Client: A histidine stands out in one loop of this site, among serines and prolines. The target is an FHA domain-containing protein from a Verrucomicrobiales bacterium, possibly just one domain of it.

Target sequence: MFFLCIYKGKERMIEVERRQIIIGRPSSSLGHPDLNLQPDKNVSRRHARIFLKDGCYWIEDLGSRLGVLVNGLRVKDPRRVTFGDRILIGRTEVRMVSTELQK

Starting antibody Fv: VH: EVQLLESGGGLVRPGGSLRLSCAASEFTFRRYVMVWVRQAPGKGLEWVSAISGSGRITYYADSVKSRFTISRDNSKNTLYLQMNSLRAEDTAVYYCARSGPNNKYVIALWGRGTLVTVSS VL: QSVLTQPPSVSAAPGQKVAVSCSGSSSLIDDGFVSWYQQLPGTAPKLLIYDDKKRPSGIPDRFSGSKSGTSATLGITGLQTGDEADYYCGTWDWDTDSYVFGGGTRLTVL

The predicted pose of the binder on its target:
């Protein structure tokens, strides 16, 4: 799976190959997340989780300091996410990108 | 046991081209960022290029942009570096390298290197 | 271009300790994760320290890493003649999306 990450106007594509994706900022105690949003210091070390359940992707806030927004709405309980949804984590916008554009 | 083996180095004239290969074994190749690092004789390490596991995301040092192309064939467990418009300053040992399993930004496993000499 | 600065050389006697410094910008050092690489004479580099202070399996604990502000330090205690090598710091530069090595430090064990 690919993620488009936008932070301070800079776009970055990040490739992650996991069924459960921990999103955060790395630390020496907790190690490196599957989706590393490091230059954004507003991202918690274990901020959010994206996981596949019943053929759908879901997002869950892992007790982050700033929370998770999907299309401007606060995530309080796990909810579905799809390609094109605007996920805000810290000051980074994250979008899931389909691998089917590969040619 | 050799996990990364470079080949394709040699002597080439300025303006010429070479293609380096790196055969990978003993790990799931498609899951790792692969890296080229070079070292001119008697000099320090210089990072050259990196490529994502799928091959869709590439990075280049400014010194090699537009002249070098990194690629990979995951069906053959092989990393490539196509080097065009070679210059004397490209003379170096070229190392194939692999990222860490969880940290994509560390250069964890290194090959033995292959020498490229660019000379008239 | 972003720069990591290391002293060109350090030396000490067998059994002593040394520190190898690596300095750079806040974005490279303070906000980054520093790795150290050892290159024995005539060989390929190998990973010695990662994530500022972690040792890969097989690296003895007399090698240590630390970081304070914009400076990272490789510490080597109980020096052996086999430690005579070049040592490089390295980190990812998030501003340029490229990897940066320091210029290297030659350790001589006298």
């Amino acid at each position: 799976m690919f993620f488009l990450c936008i932070y301070k106007g800079k776009e970055r594509m990040i490739e992650v190959e996991r069924r459960q994706i921990i999103i955060g900022r790395p630390s020496s105690s907790l190690g490196h997340p599957d989706l590393n949003l490091q230059p954004d210091k507003n991202v918690s070390r274990r901020h959010a989780r994206i996981f596949l359940k019943d053929g759908c992707y879901w997002i869950e806030d892992l007790g982050s300091r700033l929370g998770v927004l999907v299309n401007g709405l606060r995530v309080k309980d796990p909810r579905r996410v799809t390609f094109g949804d605007r996920i805000l984590i810290g000051r980074t916008e994250v979008r899931m990108v389909s691998t089917e554009l590969q040619k | 046991e050799v996990q990364l083996l470079e080949s394709g180095g040699g002597l080439v004239r300025p303006g010429g081209s070479l293609r380096l290969s790196c055969a990978a074994s003993e790990f799931t190749f498609r899951r790792y960022v692969m890296v080229w690092v070079r070292q001119a004789p008697g000099k320090g390490l210089e990072w050259v290029s990196a490529i994502s596991g799928s091959g869709r995301i590439t990075y280049y040092a400014d010194s090699v942009k537009s002249r070098f192309t990194i690629s990979r064939d995951n069906s053959k467990n092989t990393l490539y570096l196509q080097m065009n418009s070679l210059r004397a300053e490209d003379t170096a040992v070229y190392y194939c390298a692999r990222s860490g399993p969880n940290n994509k930004y560390v250069i964890a496993l290194w090959g033995r290197g292959t020498l490229v000499t660019v000379s008239s | 271009q972003s720069v990591l600065t290391q002293p060109p050389s350090v030396s000490a006697a067998p059994g002593q300790k040394v520190a190898v410094s690596c300095s750079g910008s806040s974005s490279l050092i303070d906000d980054g994760f520093v790795s150290w690489y050892q290159q024995l004479p005539g060989t390929a580099p190998k990973l010695l320290i990662y994530d500022d202070k972690k040792r890969p399996s097989g690296i003895p604990d007399r090698f240590s890493g630390s970081k304070s502000g914009t400076s990272a330090t490789l510490g080597i205690t109980g020096l052996q003649t086999g430690d005579e090598a070049d040592y490089y710091c390295g980190t990812w530069d998030w501003d340029t999306d490229s990897y940066v090595f320091g210029g290297g430090t030659r350790l001589t064990v006298l």

Consultant: The structures here are models, so every effect on binding is a prediction too. Numbering runs sequentially along each chain, without an antibody scheme. Binder residues are labelled heavy or light, and all others belong to the target.

Client: What happens in the first round, with heavy Arg56 to Asp and light Trp94 to Phe?

Consultant: Heavy Arg56, in CDR-H2, rests on Phe2 and hydrogen bonds to the Thr99 backbone. Light Trp94, in CDR-L3, lies against Arg12, Gln38 and Pro39, its backbone bonding to Lys10 and Arg12. The pair is predicted to bind far more weakly, and no reliable pose emerges. Either the charge reversal or the smaller ring could be responsible.

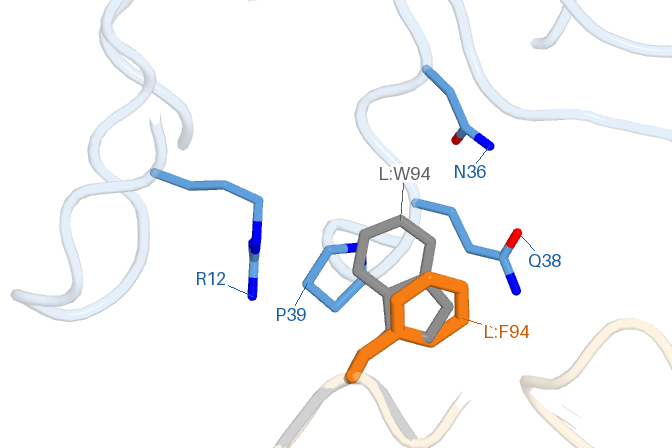
Light Trp94 to Phe is overlaid on the parent's pose near Arg12, Gln38 and Pro39, with the old side chain gray, the new one orange and target residues blue. Here and below, any dashes link polar atoms that lie close in one sampled model; the text goes by what most predictions agree on, which may be fewer bonds.

Client: And light Gly32 to Asp with light Asn replacing Asp51?

Consultant: Light Gly32, in CDR-L1, only grazes Gln38, while light Asp51, in CDR-L2, packs and hydrogen bonds with the loop histidine, His32. This combination is computed to be favorable and becomes the parent sequence. Light Asp32 takes over the bond to His32, which light Asn51 scarcely reaches. CDR-H3 adjusts too: heavy Asn102 gains Val16 and Glu17, and heavy Tyr105 gains His32. Moving the carboxylate may suit the histidine, though neither mutation is tested alone.

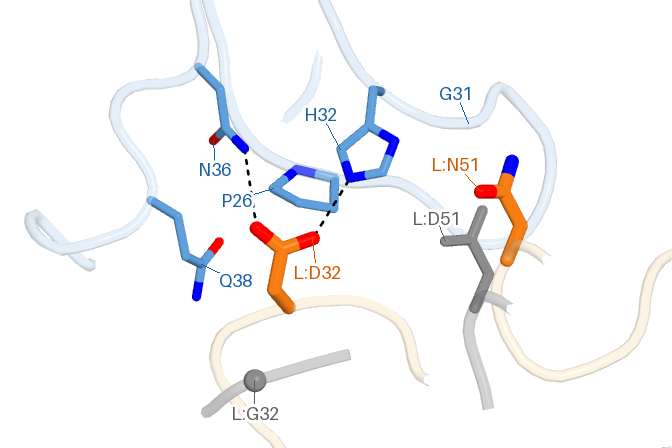
Light Gly32 to Asp and light Asp51 to Asn appear near target Gly31, His32 and Asn36.

Client: What about heavy Ile57 to Thr, heavy Asn102 to Gly and heavy Tyr105 to Phe?

Consultant: Heavy Ile57 covers Phe2 and Met13, heavy Asn102 touches Val16 and bonds to the Glu17 backbone, and heavy Tyr105 leans on His32 and Asn36. Much weaker binding is predicted, with no trustworthy pose. Each mutation trims a contacting side chain, so the losses may add up.

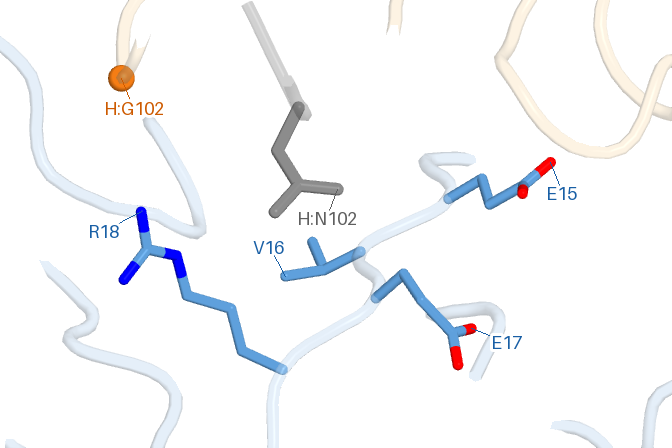
Heavy Asn102 to Gly is overlaid on the parent's pose beside Val16 and Glu17.

Client: Suppose we take heavy Asn102 to Phe, heavy Val106 to Tyr and light Asp30 to Gln.

Consultant: Heavy Asn102 holds Val16 and Glu17. The others are peripheral, heavy Val106 brushing His32 and light Asp30 brushing Gln38 and Lys41. The set is computed to be strongly unfavorable. Heavy Phe102 shifts to Arg18, and the other new residues find no lasting partner. A phenyl ring cannot replace the amide's bond to the target backbone, which may contribute.

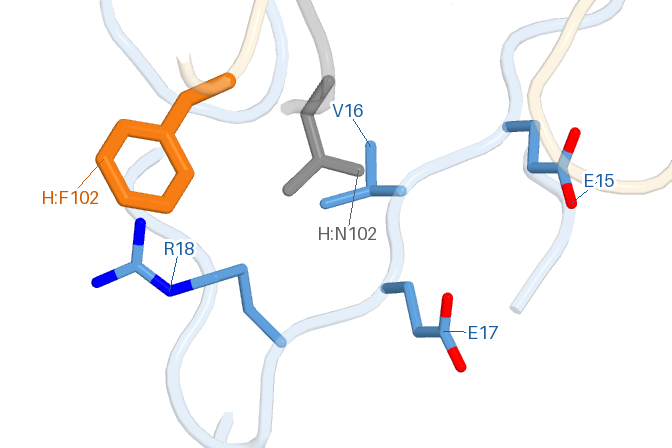
Heavy Asn102 to Phe is shown with Val16, Glu17 and Arg18.

Client: How does heavy Ser52 to Asp fare alongside heavy Tyr105 to Phe?

Consultant: Heavy Ser52 sits against Glu15 and hydrogen bonds to it, while heavy Tyr105 contacts His32 and Asn36. The variant is predicted to bind much more weakly, and its pose is uncertain. An aspartate beside Glu15 plausibly brings charge repulsion, although the missing tyrosine hydroxyl could matter too.

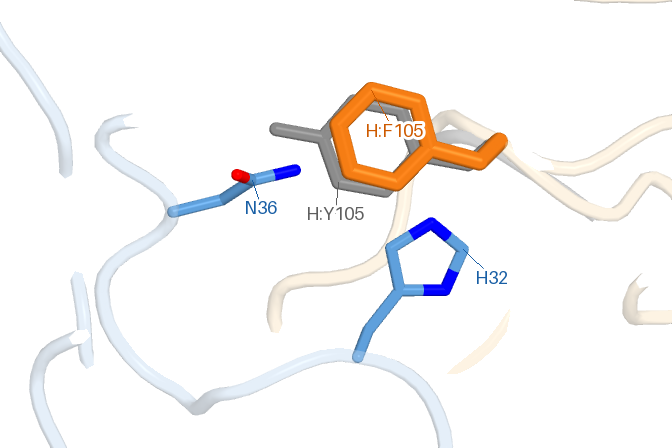
Heavy Tyr105 to Phe is overlaid on the parent's pose with His32 and Asn36.

Client: Take heavy Ser52 to Thr, heavy Arg56 to Asn and light Asp31 to Lys.

Consultant: The heavy residues meet Glu15 and Phe2, respectively. Light Asp31 forms a salt bridge with Lys41, and its backbone bonds to Gln38. These mutations are computed to be highly unfavorable. The antibody adopts a different pose, with both new heavy residues at Pro78. Turning the acid that faces Lys41 into another lysine may help dislodge it.

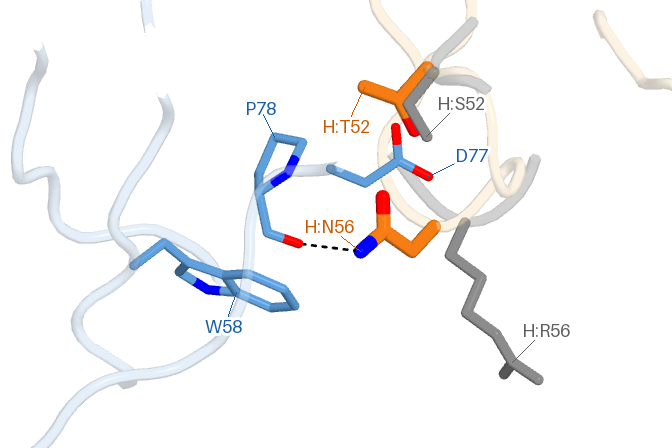
Heavy Arg56 to Asn and heavy Ser52 to Thr appear near Trp58, Asp77 and Pro78, with the parent laid onto the variant's pose.

Client: What if heavy Ser52 to Gly accompanies heavy Tyr105 to Phe?

Consultant: Again the serine bonds to Glu15, and the tyrosine lies on His32 and Asn36. This pair is predicted to bind more weakly. Heavy Phe105 keeps the ring contacts, but heavy Gly52 hardly reaches Glu15. Each mutation removes a hydroxyl, and this round cannot tell which matters.

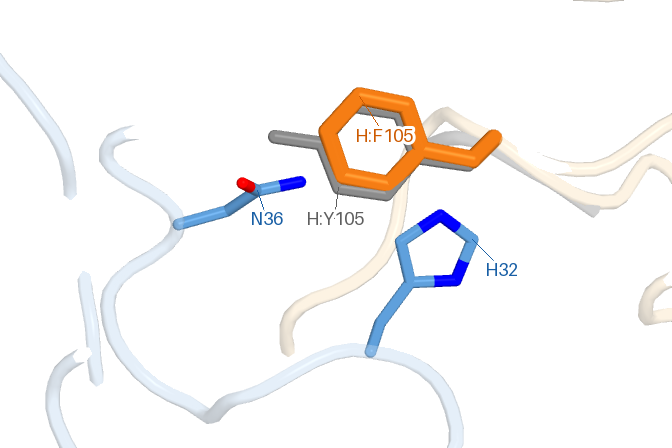
Heavy Tyr105 to Phe is drawn beside His32 and Asn36.

Client: And light Phe33 to Leu by itself?

Consultant: Light Phe33, in CDR-L1, lies along the target loop at Pro26, Ser27, Ser28, Gly31 and His32. The leucine variant is predicted to bind more tightly, so it is the new parent sequence. Light Leu33 keeps those contacts except Ser28, which light Asp52 now touches and hydrogen bonds. A smaller hydrophobic side chain probably lets the loop settle against CDR-L2.

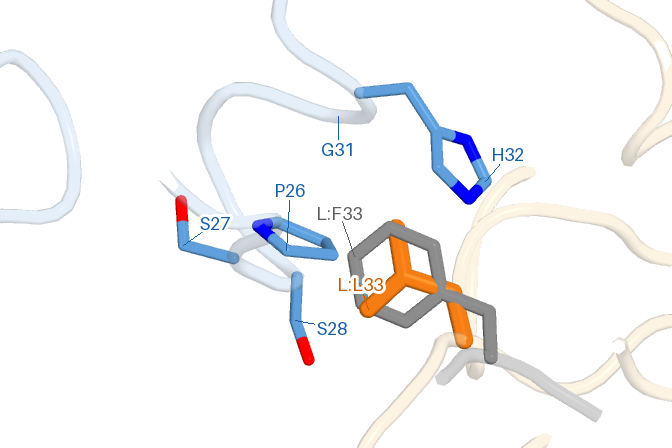
Light Phe33 to Leu faces the target loop from Pro26 to His32.

Client: What does heavy Arg56 to Ile do?

Consultant: The arginine rests on Phe2 and bonds to the Thr99 backbone. Predicted binding is essentially unchanged, and the parent sequence stays. Isoleucine still covers Phe2, suggesting that nonpolar contact is enough here without the charge or hydrogen bond.

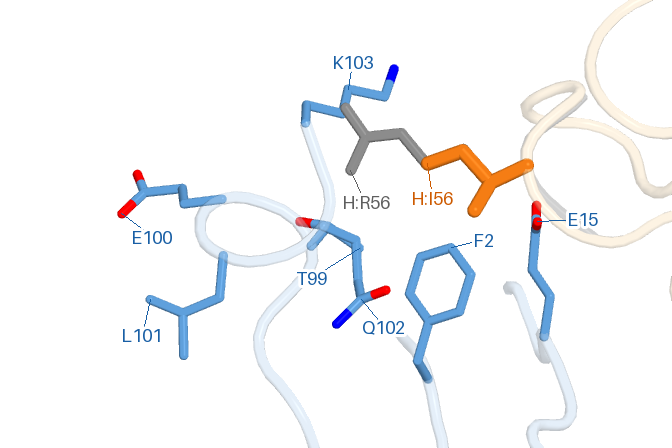
Heavy Arg56 to Ile is shown near Phe2, Glu15 and Thr99.

Client: Next door, how about heavy Ile57 to Lys?

Consultant: Heavy Ile57 sits on Phe2 and Met13. Lysine is computed to be very unfavorable, leaving no dependable pose. That greasy patch probably cannot pay the cost of stripping water from a charged group.

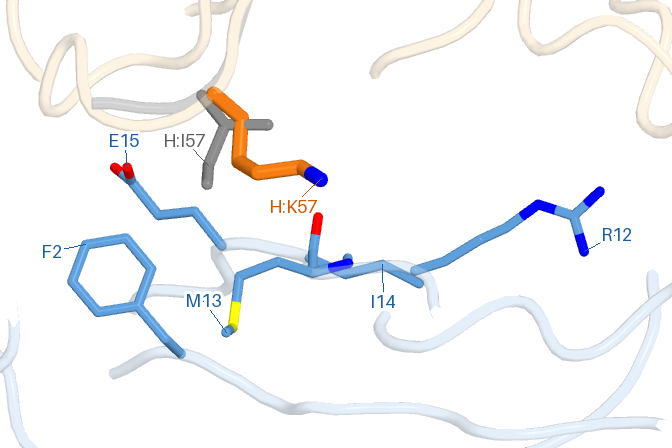
Heavy Ile57 to Lys is overlaid on the parent's pose near Phe2 and Met13.

Client: Consider heavy Ile57 to Tyr with light Asp32 to Ser.

Consultant: The isoleucine covers Phe2 and Met13, and light Asp32 hydrogen bonds to His32 and Asn36. Together they yield a variant predicted to bind far more weakly. Heavy Tyr57 keeps the patch, but light Ser32 has no stable contact, and heavy Tyr105 loses a bond to Asn36. The lost polar links or the added bulk could explain it.

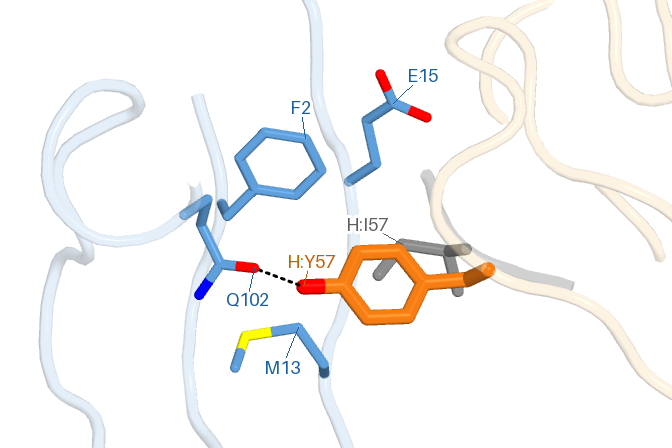
Heavy Ile57 to Tyr appears with Phe2, Met13, Glu15 and Gln102.

Client: What comes of heavy Gly53 to His, heavy Ser54 to Asn and heavy Tyr105 to Gln?

Consultant: Heavy Gly53 skims Glu15, which heavy Ser54 bonds through both backbone and side chain. Heavy Tyr105 packs with His32 and Asn36 and bonds to the latter. The computed effect is strongly unfavorable. Heavy His53 reaches Glu15, but heavy Asn54 lacks the backbone bond, heavy Gln105 loses Asn36, and heavy Asn102 releases the Glu17 backbone. The new packing apparently cannot offset those losses.

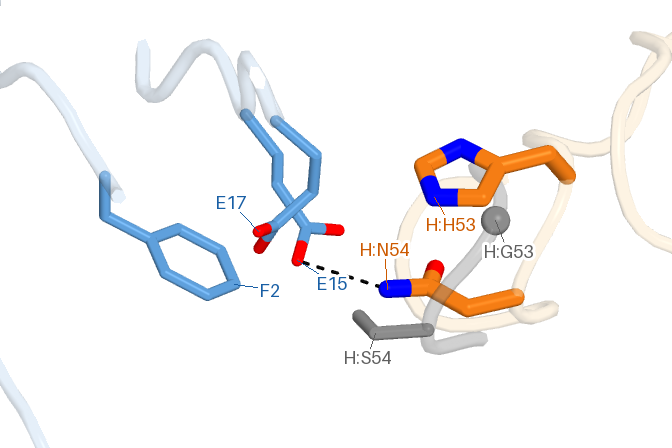
Heavy Ser54 to Asn and heavy Gly53 to His are drawn near Glu15 and Glu17.

Client: And heavy Ser52 to Gly alone?

Consultant: The serine touches and hydrogen bonds to Glu15. The mutation is computed to be about neutral, and it is not kept. Glycine has little contact with Glu15, so that bond seems dispensable. This points to heavy Tyr105 to Phe as the likelier cost in their earlier pairing, although the parent sequence has since changed.

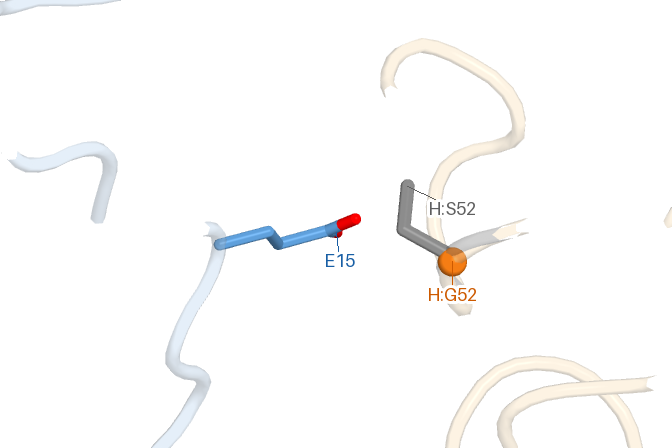
Heavy Ser52 to Gly is shown beside Glu15.

Client: How about heavy Gly53 to Gln, heavy Ala108 to Gly and light Asn51 to Val?

Consultant: Heavy Gly53 barely meets Glu15, heavy Ala108 in CDR-H3 has no consistent target contact, and light Asn51 grazes Ser28, Gly31 and His32. Tighter binding is predicted, and all three enter the parent sequence. Heavy Gln53 packs against Glu15 and light Val51 against Gly31, while heavy Gly108 stays off the target. The backbone of light Ser27 also gains a bond to Gln38. Filling small gaps may help, but no single mutation can take the credit.

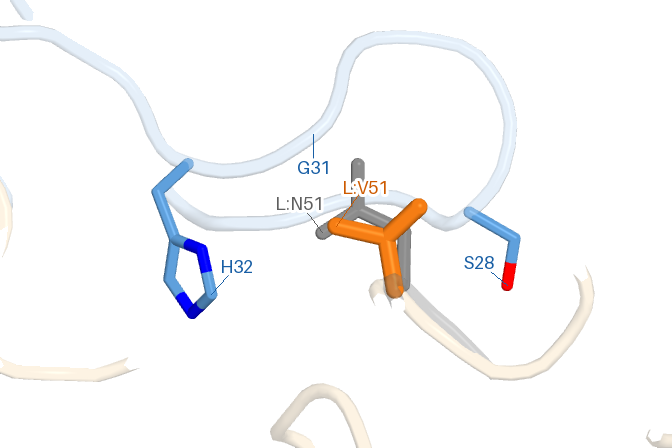
Light Asn51 to Val appears with target Ser28, Gly31 and His32.

Client: What follows from heavy Arg56 to Ile, heavy Tyr105 to Thr and light Leu33 to Asn?

Consultant: The arginine contacts Phe2 and Thr99, the tyrosine His32 and Asn36, and the leucine Pro26, Ser27, Gly31 and His32. This variant is predicted to bind much more weakly. Heavy Thr105 bonds to His32 but loses Asn36, light Asn33 leaves the loop for Gln38, and light Asp31 loses its salt bridge. Since heavy Ile56 is tolerated alone, the small polar replacements are the likelier cause.

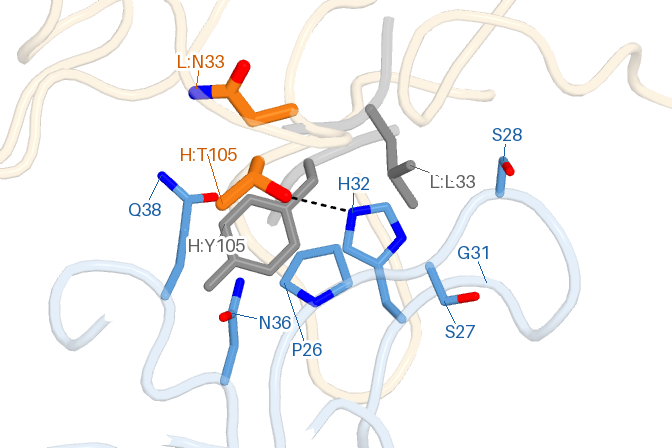
Light Leu33 to Asn and heavy Tyr105 to Thr are shown near Pro26, His32, Asn36 and Gln38.

Client: What about light Leu33 to Phe in this background?

Consultant: The leucine nestles against Pro26, Ser27, Gly31 and His32. Restoring the ring is computed to be highly unfavorable. It reaches Ser28 again, while light Asp52 and light Lys53 lose that residue and light Ser27 loses Gln38. This mirrors the forward mutation and suggests that phenylalanine crowds out its neighbors.

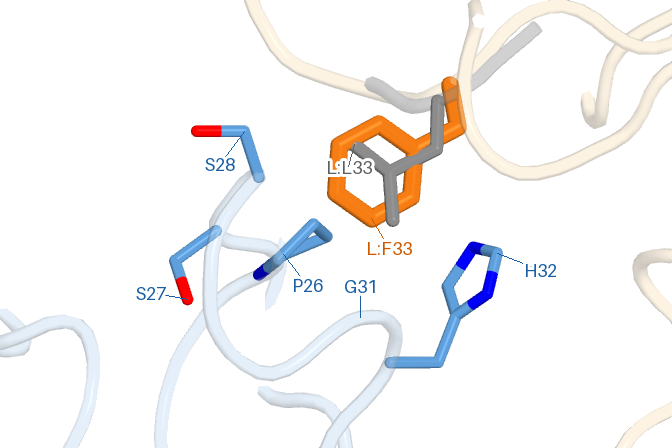
Light Leu33 to Phe is drawn against target Pro26, Ser27, Ser28, Gly31 and His32.

Client: And heavy Ile57 to Tyr with heavy Tyr105 to Leu?

Consultant: The isoleucine lies on Phe2 and Met13, and the tyrosine spans His32 and Asn36. Far weaker binding is predicted. Heavy Tyr57 keeps the patch and adds a bond to Gln102, but heavy Leu105 holds only His32, and light Ser27 and light Trp94 lose their bonds to Gln38. Losing the grip around Asn36 and Gln38 may outweigh the new contact.

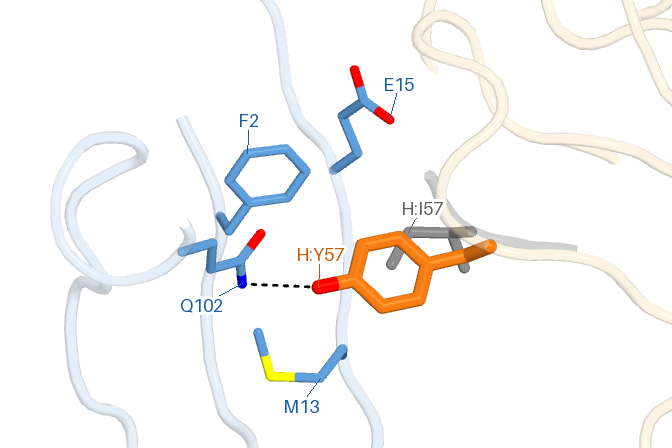
Heavy Ile57 to Tyr is shown near Phe2, Met13 and Gln102.

Client: Which design comes out best overall?

Consultant: It is the parent sequence carrying heavy Gly53 to Gln, heavy Ala108 to Gly, light Gly32 to Asp, light Phe33 to Leu and light Asp51 to Val. It is predicted to bind far more tightly than the start, with a confidently modelled interface.

Final sequence: VH: EVQLLESGGGLVRPGGSLRLSCAASEFTFRRYVMVWVRQAPGKGLEWVSAISQSGRITYYADSVKSRFTISRDNSKNTLYLQMNSLRAEDTAVYYCARSGPNNKYVIGLWGRGTLVTVSS VL: QSVLTQPPSVSAAPGQKVAVSCSGSSSLIDDDLVSWYQQLPGTAPKLLIYVDKKRPSGIPDRFSGSKSGTSATLGITGLQTGDEADYYCGTWDWDTDSYVFGGGTRLTVL

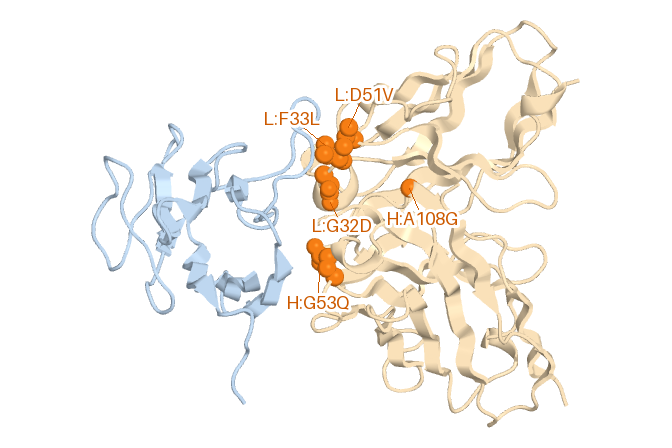
The whole final complex has the target in pale blue, the binder in pale orange and side chains that differ from the start as orange spheres.

Client: So what does this target want from a binder?

Consultant: The predictions favor moderately sized hydrophobic side chains at two spots: leucine at light 33 against the Pro26 to His32 loop, and isoleucine at heavy 57 on Phe2 and Met13. Heavy 56 accepts arginine or isoleucine over Phe2.

Around Glu15, they favor uncharged polar residues, heavy Gln53 and heavy Ser54, while heavy 52 tolerates glycine. Heavy Asn102 supplies an amide for the Glu17 backbone, and heavy Tyr105 a ring and hydroxyl for His32 and Asn36. Light Trp94 covers Arg12, Gln38 and Pro39, light Asp31 pairs with Lys41, and light Asp97 pairs with Lys10 and Arg12. Light Asp32 and light Val51 arrive in favorable combinations. Support for most of these comes from contacts or grouped mutations.

The clearest things to avoid are phenylalanine at light 33 and lysine at heavy 57. With less certainty, the predictions also discourage an acid beside Glu15, a base facing Lys41, and replacing heavy Tyr105.